User: The target is 3-hydroxylacyl-ACP dehydratase from Treponema.

Target sequence: MTDDALPQQMDRSMIEKLLPHKGKMFLQDRITSYDPEANIICTEFDVKEDCIFYDVAAGGIPGWASFEIMAQGISALASIKRILRHDMTPPKSGVVLSVTDFSAAQSVFKKGEVLYMTVSEDCCVGNVYKYFCRLYLDRDKTDLKIQTNISVMEVDDIRGVLENNV

Starting minibinder: MVVKNLEIYQLPYKNEDGNIVYLNLVKEKDDDEPTAYAWEYNPDTEEASFKELDEEELEEYLKELLKQ

Folding the sequences together gives this model.
């Protein structure tokens, strides 16, 4: 994906080029807007049976698992920013360190629901970035269901961090 | 109305099969009894799985992590 053609809205096939996740671990269906200067991205996910977190007995996914979905929005924003800056250095990865102040008004998101998410950077210290994340059940973002902080650590190579993390 | 107020901690590692394992501890903020979950992702086949862990399963994942 070239920066000259980078659209403001992206479908699933375009987002797959921004993220390392594939198959059942890929948890993004749409990007509806982003602002790399304000460090904000808005994403959408359709709750469906082929999701890794899908619980057949509950008919949906557990609400707490939504942190992973919102974290992929952080990764997508990071990839967009690299593309727009023409950054030729090796891509950096984000590792979720913690999810704090996670409040949920709904414990299960049912098959057929659409999750509308906003992720914005709150602060950073060194290579640790804190994002304020919100999830709504409506496009107009009036029905807030999840609010949380997600702290991520930017690393040069996720494989190197994982191999050295003993 | 707040249904849950949680803290979640994730510890990723690569196992001997080359899969990326994500260990998660999920706890209610004022509760000392966390629930453990693991999901595994094979980057070559793109297969993934997810499960809630009992104490024996969590110990097995921790032993695997410490073999690094």

Every structure and effect discussed here comes from computed predictions of the interface, not from measurement.

With M1I, K4L, E7L and Y22L, is the binder stronger or weaker than the starting design?

Advisor: Weaker, by prediction. The binder's K4 had a backbone hydrogen bond with target A104, while M1, E7 and Y22 only grazed target A105, V99 and M25, respectively. The variant has no reliable placement on the target, so its contacts cannot identify a culprit. The starting design remains the current lead.

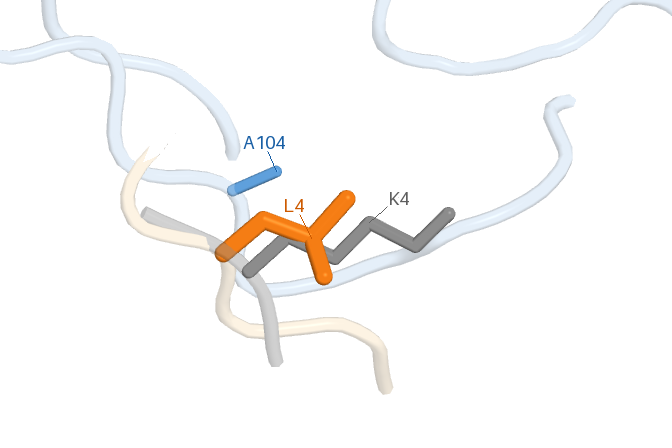
K4L near target A104, overlaid on the earlier pose, with the old side chain gray, the new one orange and target residues blue. These views use one predicted model apiece and draw its polar contacts as dashes; the text follows the consensus of the predictions, so the two can differ.

User: What happens to binding with A48I?

Advisor: Predicted binding decreases. A48, on the binder's fourth strand, rested against target I52, and with isoleucine there the binding mode becomes uncertain. A bulkier, branched side chain probably crowds a spot that suits a methyl group. The swap is dropped.

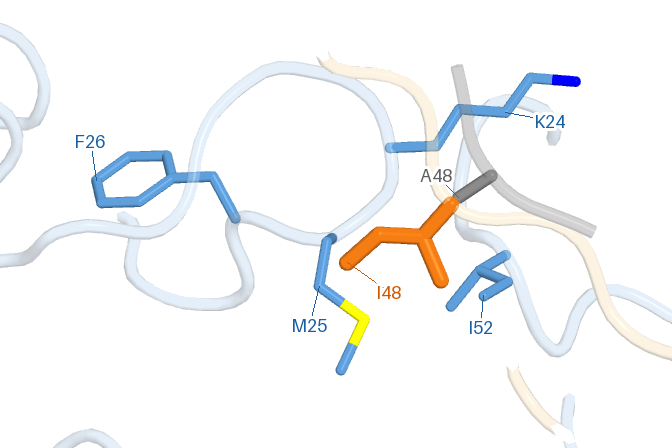
A48I overlaid on the earlier pose, with target K24, M25, F26 and I52.

User: Tell me plainly whether M1G, Y9I, W39I and F50V together help or harm binding.

Advisor: Neither, really, in the prediction. On the third strand, W39 touched target M25, I52, F53, W64, F67 and E68; isoleucine keeps M25, F53 and E68. On the fourth, F50 lay against target I52, F53 and W64, while valine reaches only F53. Y9I gives up packing on target S98, and position 1 still skims target A105.

New backbone hydrogen bonds, from binder V2 to target A105 and binder K4 to target S103, may offset the lost packing. The current lead stays.

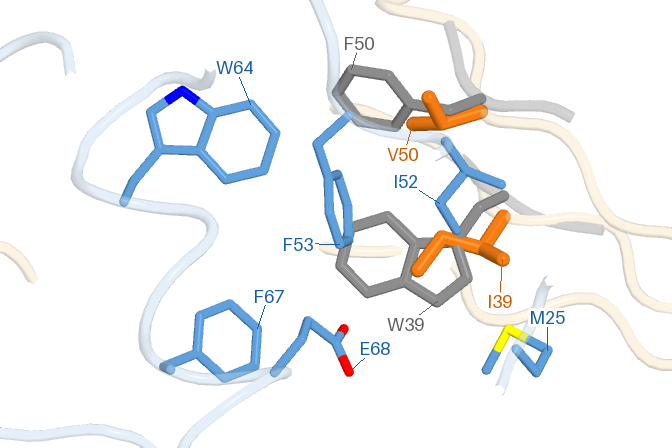
W39I and F50V with target M25, I52, F53, W64, F67 and E68.

User: Say what S49E does to the interaction with the target.

Advisor: It is predicted to loosen it. The binder's S49, on the fourth strand, only brushed target I52, yet the glutamate version finds no dependable pose. The added length and charge may be unwelcome, but so faint a contact does not explain the loss. Serine stays.

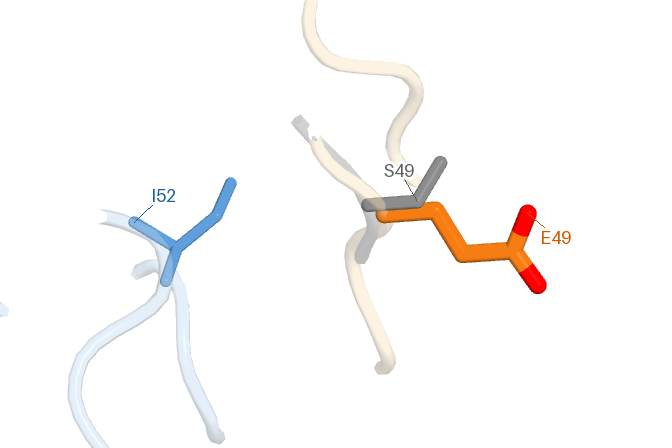
S49E overlaid on the earlier pose, beside target I52.

User: What's the effect of I20Y with Y37L?

Advisor: Negative, as modelled. I20, on the second strand, had no consistent contact, while Y37, on the third, leaned on target W64. The variant cannot be placed with confidence. Losing an aromatic partner for that tryptophan could matter, but the swaps cannot be separated, and neither is kept.

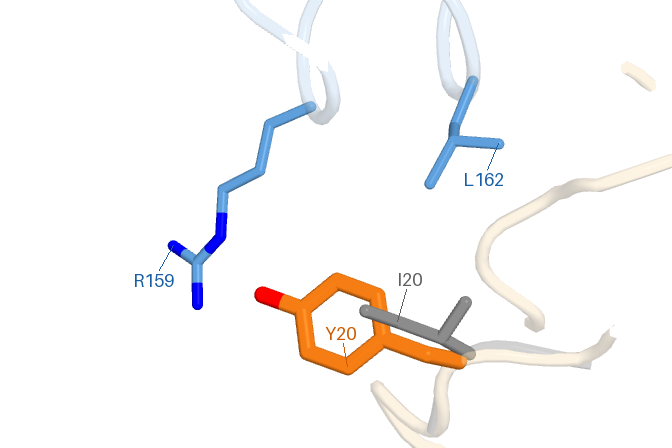
I20Y overlaid on the earlier pose, with target R159 and L162.

User: Are D32G and E47D likely to make the binder stickier?

Advisor: Yes, likely stickier. Position 32, in a loop, has no regular contact before or after. E47 had none either, but the shorter aspartate just reaches target K24, a lysine that complements its charge. Binder Y22 also gains a hydrogen bond to target H21, and Y41 packs against that histidine, although V3 lets go of target A104 and A105.

The gain may come from this resettling, with neither swap credited alone. Both enter the current lead.

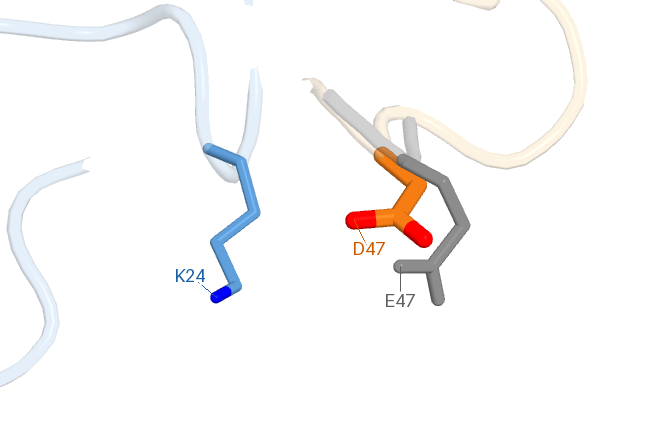
E47D beside target K24.

User: Which better describes the variant with N24L and Y41H: stronger than the current lead, or weaker?

Advisor: Much weaker, by prediction. On the second strand, N24 hardly met target F67, and leucine now packs against both W64 and F67. But Y41, on the third strand, lay against target H21 and M25 and hydrogen-bonded to the K22 backbone, and histidine holds none of these. The hydrogen bonds from binder Q10 to target E68 and binder Y22 to target H21 also vanish.

Tyrosine's reach and hydroxyl seem worth more than the added hydrophobic contact, though neither swap is isolated. Both are dropped.

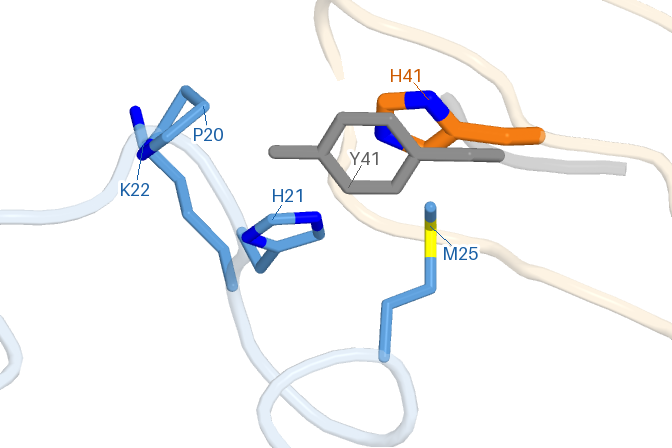
Y41H with target P20, H21, K22 and M25.

User: What happens to binding if I introduce V2A, Q10K, Y13H and A48I?

Advisor: Predicted binding falls sharply, leaving no trustworthy pose. Binder Q10, on the first strand, hydrogen-bonded to target E68 and touched V96, and A48 nestled among target K24, M25 and I52. V2 only grazed target A104 and A105, and Y13 had no lasting contact. A48I is a suspect, having already done harm alone, but the others may contribute. The current lead is unchanged.

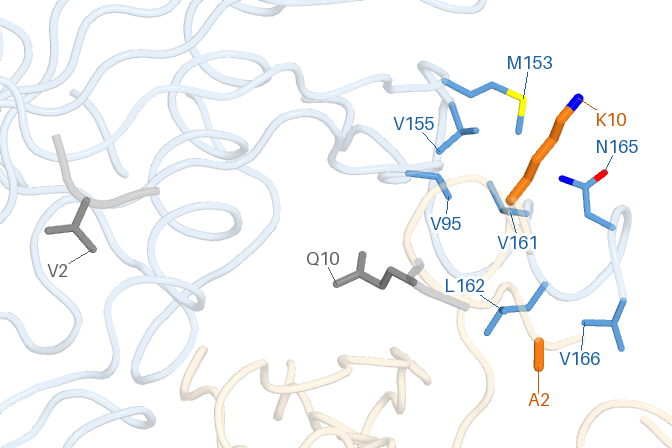
Q10K and V2A overlaid on the earlier pose, with target V95, M153, V155, V161, L162, N165 and V166.

User: Does K14Y help or harm binding?

Advisor: It helps, in the prediction. K14, on the first strand, made only glancing contact with target R159 and E163. Tyrosine packs against target I158 and R159, plausibly because a neutral ring can lie along those side chains without bringing a positive charge near the arginine. Binder V3 also regains its backbone hydrogen bond with target A104. Y14 joins the current lead.

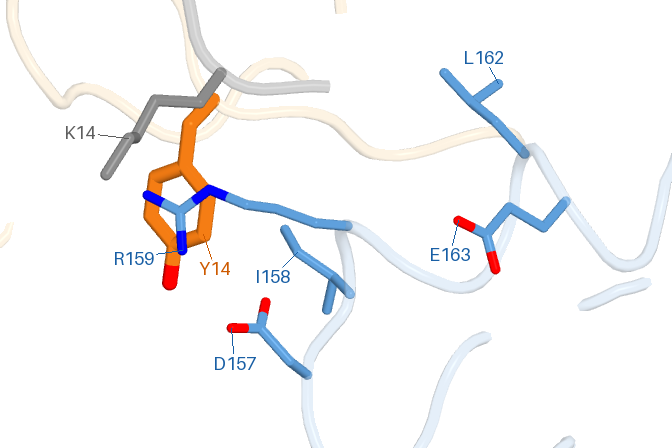
K14Y with target D157, I158, R159, L162 and E163.

User: Say what E7Y and D47Q do to the interaction.

Advisor: They loosen it greatly, as modelled. Binder E7 scarcely touched target V99, but in the current lead D47 forms a salt bridge with target K24, which neutral glutamine cannot make. That is a plausible cause, although the variant's placement is uncertain and the tyrosine could share the blame. Neither swap is kept.

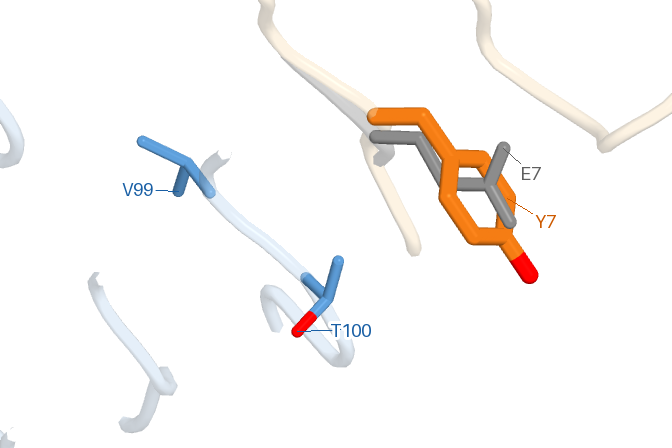
E7Y with target V99 and T100.

User: What's the effect of Q10R?

Advisor: Negative, and strongly so in the prediction. Arginine turns the hydrogen bond with target E68 into a salt bridge and still packs on target V96. However, the binder shifts: its P12 and Y14 gain contact with target L162, while V2, V3 and I8 lose packing on target S103, A105 and W64, respectively. In this sequence, an attractive charge pair apparently comes at the expense of the overall fit. The current lead keeps Q10.

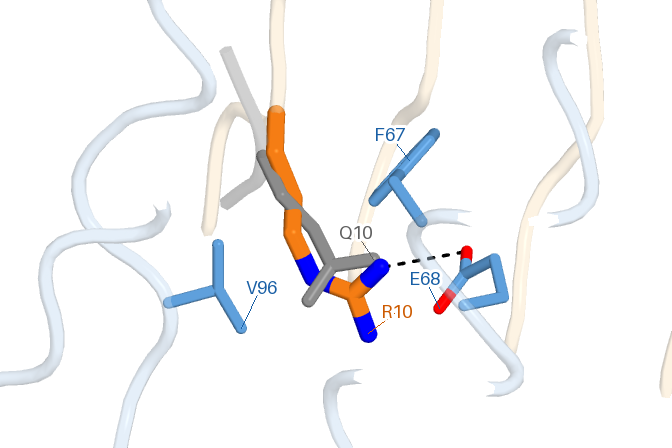
Q10R with target F67, E68 and V96.

User: Are M1R, V2A, V26P and E46H likely to make it stickier?

Advisor: No, likely far less sticky, and no clear pose emerges. Binder M1 skimmed target A105, V2 touched S103, and V26 sat against W64. Binder E46 packed on target K22 and shared a backbone hydrogen bond with K24. Proline lacks a backbone NH and could disrupt the second strand, while histidine removes a negative charge beside two lysines. Neither explanation is tested alone, and all four swaps are dropped.

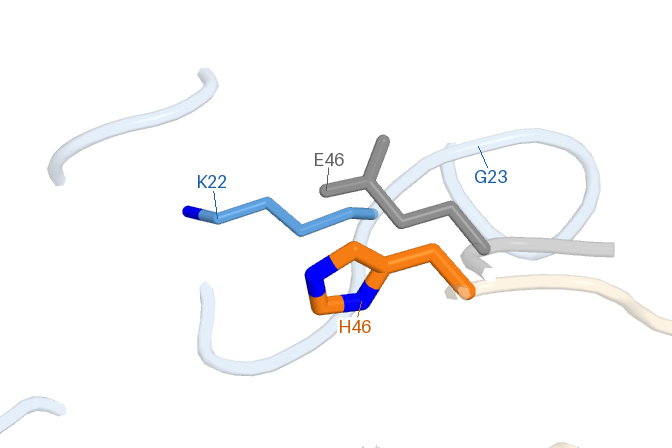
E46H with target K22 and G23.

User: Is the variant with V3N, Q10V, Y22L and Y37V a stronger binder than the current lead, or a weaker one?

Advisor: A far weaker one is predicted, with no settled binding mode. Binder V3 paired with the backbone of target A104 and touched A105. Binder Q10 and Y22 hydrogen-bonded to target E68 and H21, which valine and leucine side chains cannot do, and Y37V removes a ring from target W64. The losses may well add up. The current lead stands.

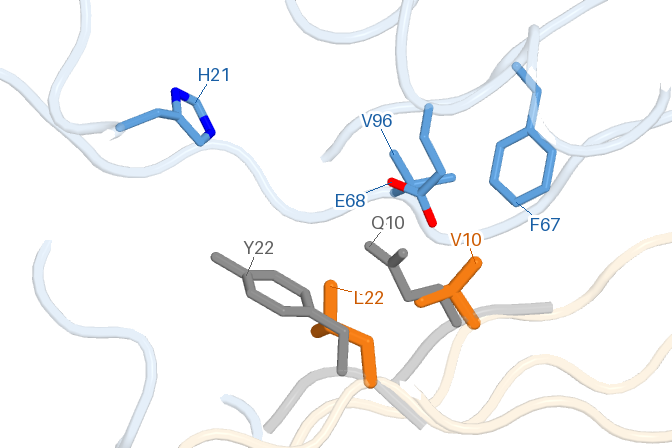
Q10V and Y22L with target H21, F67, E68 and V96.

User: What happens to binding with E7K, I20V, A48G and F50L?

Advisor: Predicted binding decreases steeply, and the pose is unresolved. Binder E7 and I20 only brushed target V99 and I158. A48 fitted against target K24, M25 and I52, and F50 against I52, F53 and W64. Glycine removes the methyl group and may destabilize the strand. Position 50 has already taken valine in a design that held level, so shrinking it is a less convincing cause. Nothing carries forward.

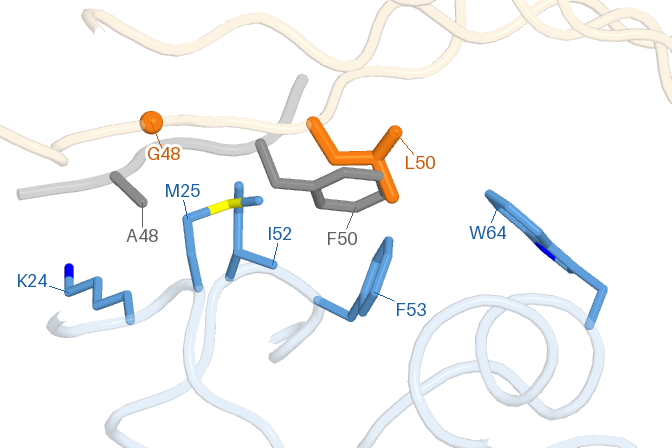
F50L and A48G with target K24, M25, I52, F53 and W64.

User: Tell me plainly whether L6F with Q10R helps or harms.

Advisor: It harms predicted binding considerably. On the first strand, phenylalanine keeps L6's packing on target W64 and F102 and its backbone hydrogen bond with F102, and adds contact with A104. Binder R10 again pairs with target E68, but the pose moves and binder V3 loses its hydrogen bond with target A104. This resembles Q10R alone, so it says little about L6F except that it provides no rescue. Both are dropped.

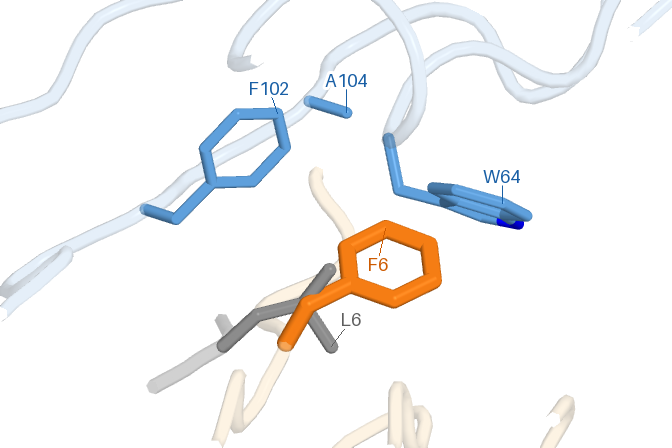
L6F with target W64, F102 and A104.

User: Say what M1G, K4M, F50V and Q68N do to the interaction.

Advisor: They are predicted to tighten it. Binder K4 offered a backbone hydrogen bond to target A104; methionine keeps it and packs against target G63, A104 and S107, as suits a flexible, uncharged side chain. V50 retains target I52 and F53 but not W64. G1 makes only faint contact, and N68 has no steady partner, just as before.

Binder K29 gains a salt bridge with target D101, while Q10 loses its hydrogen bond to target E68. K4M is an appealing explanation but is not isolated. All four swaps enter the current lead.

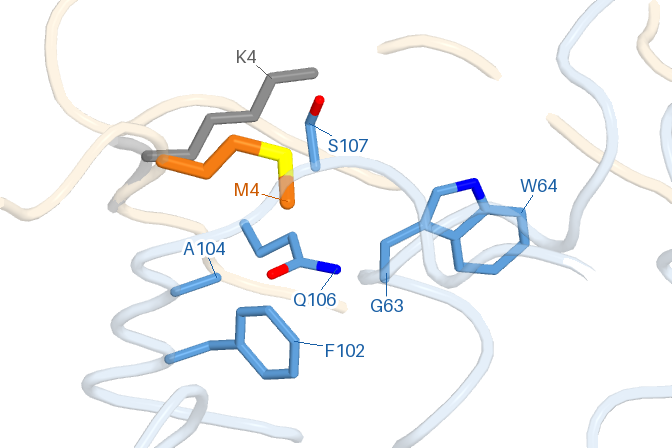
K4M with target G63, W64, F102, A104, Q106 and S107.

User: What's the effect of Q10R, Y14R, N24D and K67A?

Advisor: Positive, by prediction. Binder Q10 was left touching target V96. Arginine keeps that and adds packing on target F67, a salt bridge with E68 and a backbone hydrogen bond with L97. R14 gives up the tyrosine's contacts with target I158 and R159. D24 lightly touches target W64 and F67, much as asparagine touched F67, and position 67, in the binder's helix, has no steady contact either way.

Q10R did harm in earlier designs, so its value appears to depend on the surrounding sequence, though which partner swap matters is unknown. This design becomes the current lead.

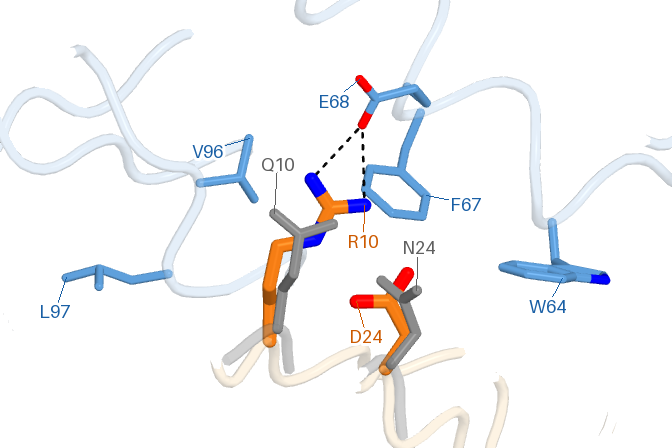
Q10R and N24D with target W64, F67, E68, V96 and L97.

User: Which design is best overall?

Advisor: That last one, which is predicted to bind far better than the starting design, with a confidently modelled interface.

Final sequence: GVVMNLEIYRLPYRNEDGNIVYLDLVKEKDDGEPTAYAWEYNPDTEDASVKELDEEELEEYLKELLAN

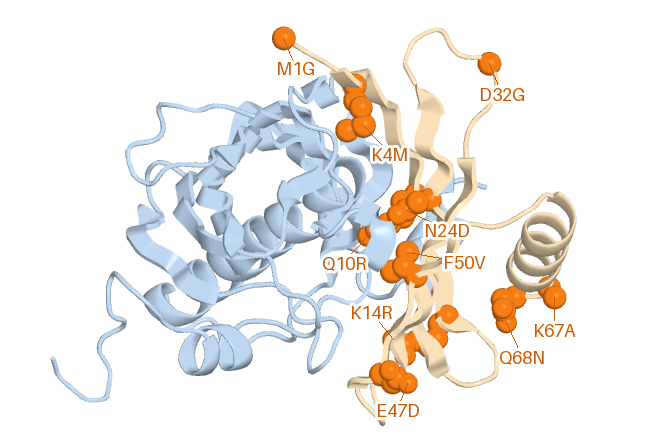
The whole final complex, with the target pale blue, the binder pale orange and side chains that differ from the start as orange spheres.

User: What does this target want from a binder?

Advisor: The predictions favor a first strand that pairs backbone to backbone with target L97, V99, F102 and A104. Along it, they favor nonpolar side chains at binder M4, L6 and I8, against target G63, W64 and F67. Position 10 suits a polar group that reaches target E68, with arginine favored only in the final sequence context.

Across the sheet, binder V26, Y37 and W39 cover target W64, while Y22 and Y41 supply rings and hydrogen bonds near target H21, K22 and M25. Acidic E46 and D47 sit by target K22 and K24. Position 48 favors alanine, whereas 50 accepts valine.

The predictions argue against bulk at 48 and glutamate at 49. Less firmly, since these swaps came in groups, they disfavor proline at 26 and losing the tyrosines at 22, 37 and 41 or the charge at 47. They favor added contacts only when the rest of the binder stays well seated.